# Nanobody design against ribosome maturation factor RimP

The target is ribosome maturation factor RimP from Saprospiraceae.

Target sequence: MYTEEIHNLLTIKFLEESFQDCFLVGIEQHGKTISVFLDSDTVISFDRCKAISRFLENEFDQNNWFGTDYILEVSSAGIDRPLTFPRQFIKNIGRGLSVQLNDSQEFNGTLISADQEQLTLSWEEIRKEKNKKIKEIHETKIPYSSIKEAKIIVKI

Starting nanobody, numbered sequentially along the chain: QVQLVESGGGLVQAGGSLRLSCAASGSTLSKYAVGWYRQAPGKQREVVATSLRGVRPKYADSVKGRFTISRDNDKNTVDLQMNNLKPEDTADYYCRALRHIIGYPDLNYWGQGTQVTVSS

All structures and effects on binding are computed from a model's assessment of the interface, not measured.

## The CDR2 and CDR3 contacts

R56K/H100Q is predicted to improve binding greatly over the starting nanobody and becomes the reference, the design on which further mutations are made. In CDR3, His100 lies against target Thr11, Phe14 and Phe23 and hydrogen-bonds to the Leu24 backbone. Gln100 bonds to the backbone of target Cys22 instead, keeping a main-chain bond to His7. In CDR2, Lys56 gives up the arginine's salt bridge to target Glu59 and hydrogen bonds to Gln62 and Asn63. A flexible amide may suit the target's exposed backbone, but the two mutations are not tested apart.

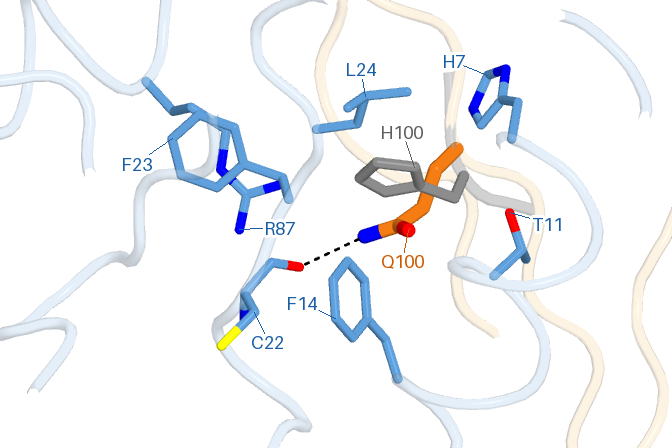
H100Q is shown with the old side chain in gray, the new one in orange and target residues, including His7, Cys22 and Leu24, in blue. Here and below, any dashes link polar atoms that lie close in one sampled model; the description keeps to bonds found in a majority of the models.

I102P/D106S is predicted to impair binding severely, so the reference stands. Binder Ile102 rests against target His7, Leu24 and Phe85, a patch that proline hardly reaches. Ser106 cannot replace the aspartate's salt bridge to target Arg87. Either the lost nonpolar contact or the lost charge pair could be responsible.

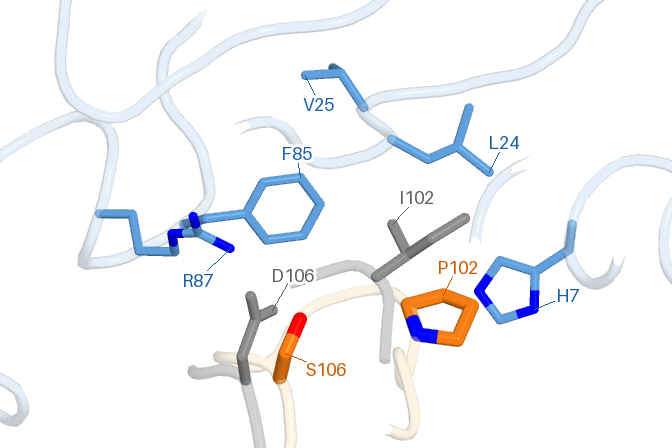
I102P/D106S is shown beside target His7, Leu24, Phe85 and Arg87.

With K58F/I101V/Y104V, the complex is predicted to be strongly destabilized, and the variant is dropped. Binder Lys58 contacts target Ile12 and Phe55 and pairs with Glu59, whereas Phe58 only grazes Glu16. Binder positions 101 and 104 make marginal contact before and after, although nearby Ile102 loses target His7. The contacts do not settle which mutation matters most.

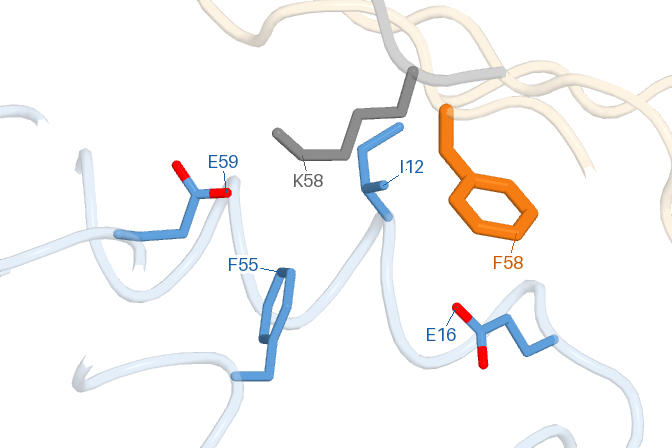
K58F appears with target Ile12, Glu16, Phe55 and Glu59.

## The surface around target Ile12 and Leu15

S51Y/L52Y/R96K is predicted to diminish binding and is not kept. Binder Tyr52 retains the leucine's contacts with target Asn8 and Ile12, adding Thr11 and a hydrogen bond to Asn8. Binder position 51 stays peripheral. Arg96 lies against target Leu15, which Lys96 scarcely meets, so this loss or the extra bulk in CDR2 may outweigh the new contacts.

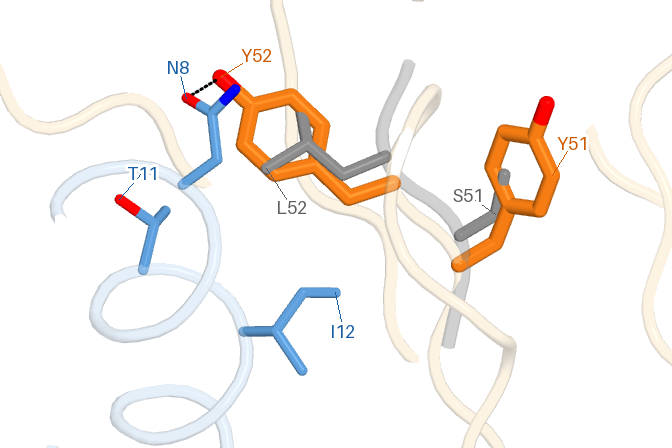
S51Y/L52Y is shown near target Asn8, Thr11 and Ile12.

S51W/Q100M is predicted to be very harmful and is set aside. Binder Met100 keeps the main-chain bond to target His7 and settles against Leu10, Thr11 and Phe14, but loses the glutamine's bond to Cys22. Trp51 only brushes target Ile12, and binder Val55 loses Asn8. Nonpolar contact may be a poor substitute for that hydrogen bond, or the tryptophan may disturb CDR2.

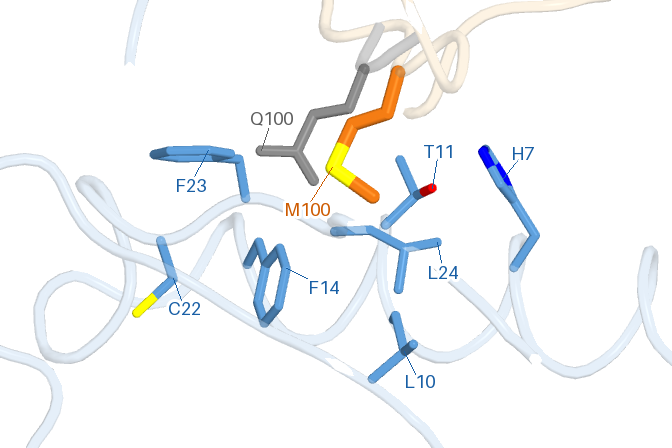
Q100M is shown among target residues including His7, Leu10, Thr11, Phe14 and Cys22.

L52K/Y104H is predicted to destabilize the complex greatly, leaving the reference unchanged. In the reference, Leu52 covers target Asn8 and Ile12, while Tyr104 just skims Phe85. The variant cannot be placed reliably on the target, so its contacts are unknown. A charge beside the target's nonpolar Ile12 is one plausible cost.

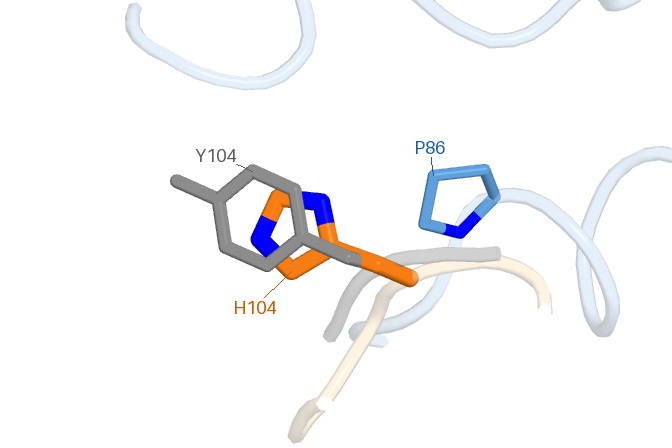
Y104H is shown near target Pro86, with the variant laid onto the reference pose.

For T50I/L52I/D106T, binding is predicted to be heavily impaired, and none of the mutations is kept. The nanobody shifts on the target. Its Ile50 holds target Ile12 but loses Leu15, Ile52 trades target Ile12 for Leu9, and Thr106 forfeits the salt bridge to Arg87. Framework Tyr37 and Val47 also let go of target Leu15 and Glu16. New contacts, such as binder Val55 with target Glu5 and Trp65, apparently do not compensate.

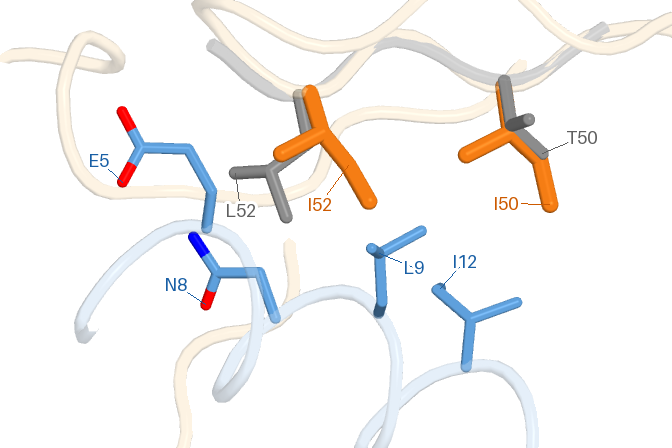
T50I/L52I is shown with target Glu5, Asn8, Leu9 and Ile12, with the old binder laid onto the new pose.

L52F/D106A is predicted to diminish binding sharply and is discarded. Binder Phe52 adds target Thr11 to the leucine's contacts, but Ala106 loses Arg87 and finds no steady partner. Elsewhere in CDR3, Gln100 switches its hydrogen bond from target Cys22 to Thr11, and Pro105 leaves target Gln116. This suggests that the Asp106 salt bridge helps position the loop, though the larger ring at 52 may share the blame.

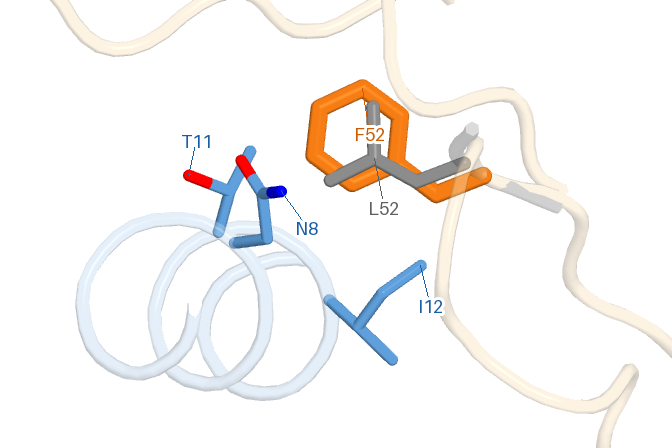
L52F appears beside target Asn8, Thr11 and Ile12.

## CDR3 and the target patch around Phe85 and Arg87

Q100R/I102E/G103R is predicted to be highly harmful, and the reference stays. Binder Arg100 bonds to the backbone of target Gln20 and Cys22, but loses His7 and brings a positive charge close to Arg87. Glu102 lies against target Thr84 and Phe85, giving up His7 and Leu24. Arg103 reaches target Thr84 and the Ile147 backbone, where glycine makes little contact. Charge repulsion and a carboxylate on a largely nonpolar patch probably outweigh these additions.

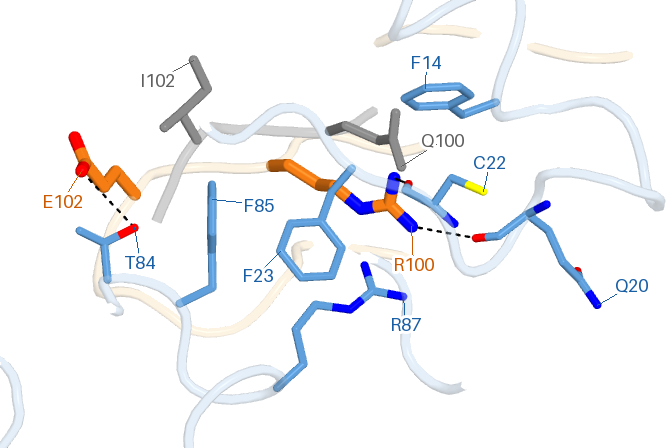
Q100R/I102E is shown with target residues including Gln20, Cys22, Thr84, Phe85 and Arg87.

R96H/I102L is predicted to impair binding greatly and is not carried forward. The reference sets Arg96 against target Leu15 and Ile102 against target His7, Leu24 and Phe85. No dependable arrangement emerges for the variant, so contacts cannot explain the result. Histidine's shorter reach or leucine's different branching could matter.

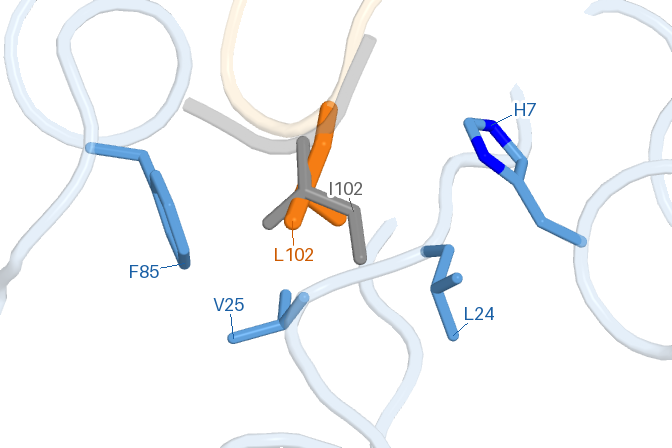
I102L is shown with target His7, Leu24, Val25 and Phe85.

K58F/Y104V/P105D is predicted to boost binding and becomes the new reference. Binder Pro105 touches only target Gln116, whereas Asp105 sits against Pro86 and Arg87 and hydrogen-bonds to the Arg87 backbone and to Gln116. Binder Phe58 again loses the lysine's contacts, and Val104 stays marginal. Since K58F/I101V/Y104V shares those two mutations and fares poorly, Asp105 is the likely source of the gain, its carboxylate suiting the target's nearby hydrogen-bond donors. The comparison is imperfect, because this variant also retains Ile101.

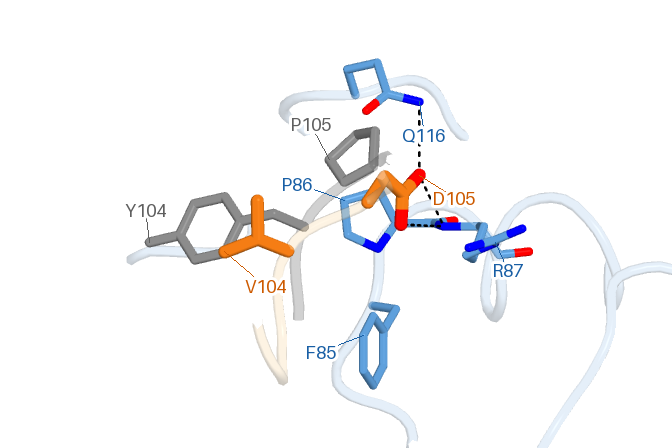
Y104V/P105D appears with target Phe85, Pro86, Arg87 and Gln116.

R96G/D105S is predicted to destabilize the complex severely, so the reference holds. Glycine removes the binder side chain that meets target Leu15, and serine removes the carboxylate beside target Arg87 and Gln116. The variant's placement is too uncertain to reveal new contacts, but weakening both sites at once is a reasonable explanation.

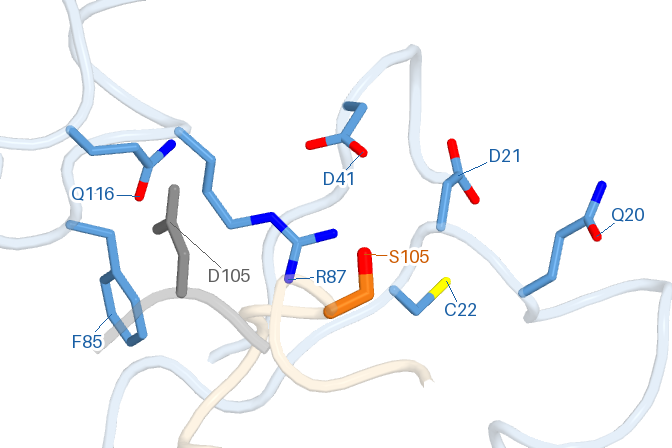
D105S is shown near target residues including Phe85, Arg87 and Gln116, with the variant laid onto the reference pose.

## CDR2 and the target helix bearing Phe55 and Glu59

K56R/P57S is predicted to stabilize the complex and is adopted as the reference. Binder Lys56 has no steady partner, while Arg56 restores the starting salt bridge to target Glu59. Position 57 makes no lasting contact as either residue. Binder Phe58 now lies against target Ile12 and Phe55, and framework Arg45 pairs with target Glu17. Arginine's broad charged group may engage the glutamate better, and removing proline may let the loop settle, but their shares are unresolved.

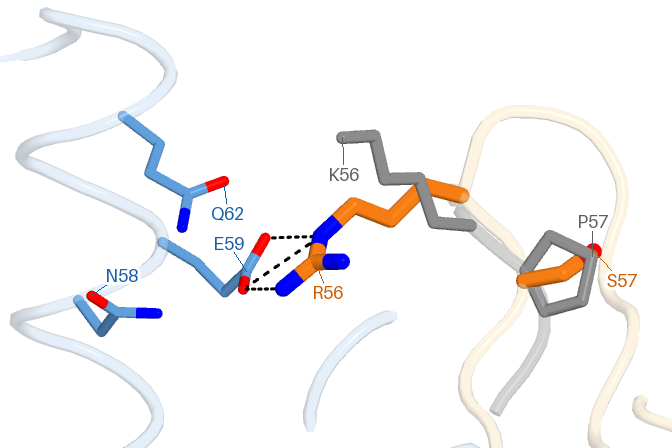
K56R/P57S is shown beside target Asn58, Glu59 and Gln62.

S51W/R56Y is predicted to diminish binding greatly and is rejected. Tyrosine cannot reproduce the charge pair between binder Arg56 and target Glu59, and tryptophan adds bulk where Ser51 hardly meets target Ile12. With no trustworthy pose for the variant, either explanation is tentative.

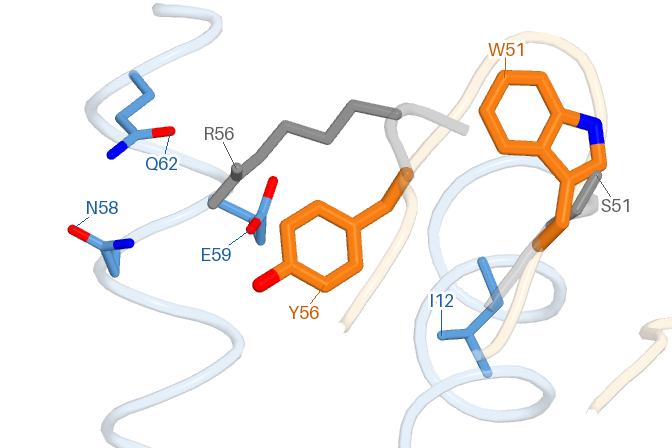
S51W/R56Y appears with target Ile12, Asn58, Glu59 and Gln62.

R56M/F58L is predicted to be very harmful, and the reference is retained. Methionine lacks the charge that pairs with target Glu59, while leucine offers less surface than the ring resting on target Ile12, Phe55 and Glu59. The modelled complex is unreliable here, so these losses are inferred from chemistry alone.

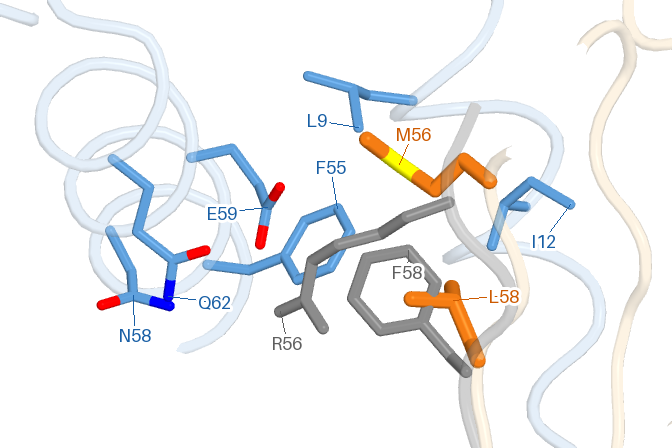
R56M/F58L is shown with target residues including Ile12, Phe55 and Glu59, with the variant laid onto the reference pose.

## The whole interface

The best design is the reference produced by K56R/P57S. It differs from the start by P57S/K58F/H100Q/Y104V/P105D, a combination predicted to improve binding greatly, and its interface is modelled with confidence.

Final sequence: QVQLVESGGGLVQAGGSLRLSCAASGSTLSKYAVGWYRQAPGKQREVVATSLRGVRSFYADSVKGRFTISRDNDKNTVDLQMNNLKPEDTADYYCRALRQIIGVDDLNYWGQGTQVTVSS

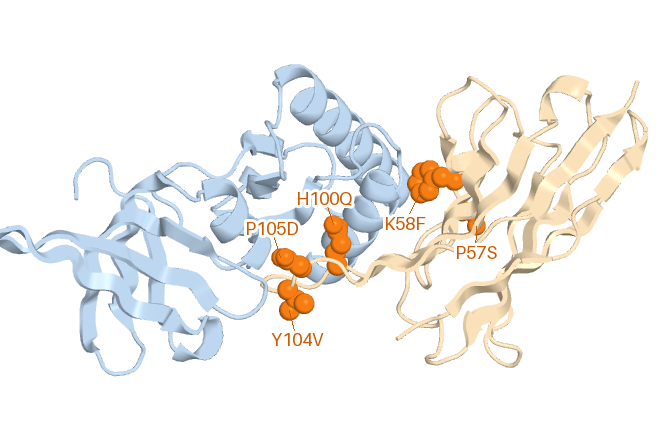
The whole final complex shows the target in pale blue, the binder in pale orange and the side chains that differ from the start as orange spheres.

The predictions favor a binder that covers the target's nonpolar patches and surrounds them with matched polar groups. Because every variant combines mutations, the preferences at single positions are inferences. Along the target helix from Asn8 to Leu15, they point to the modest side chains of binder Thr50, Leu52, Val55 and Leu98, with Tyr37 and the long Arg96 holding target Leu15.

In CDR3, the favored pattern is a neutral amide at 100 for the target's Cys22 backbone, isoleucine at 102 for target Leu24 and Phe85, and aspartates at 105 and 106 around target Arg87 and Gln116. In CDR2, it is arginine at 56 for target Glu59, together with Ser57 and an aromatic ring at 58 over target Ile12 and Phe55. Framework Arg45 and Val47 meet target Glu17 and Glu16.

The predictions argue against large aromatics at binder position 51, replacing Leu52, Arg96 or Ile102, removing either of those CDR3 aspartates, and placing positive charge near target Arg87. Extra contacts alone are a poor guide, since several variants gain them and are still predicted to bind less well.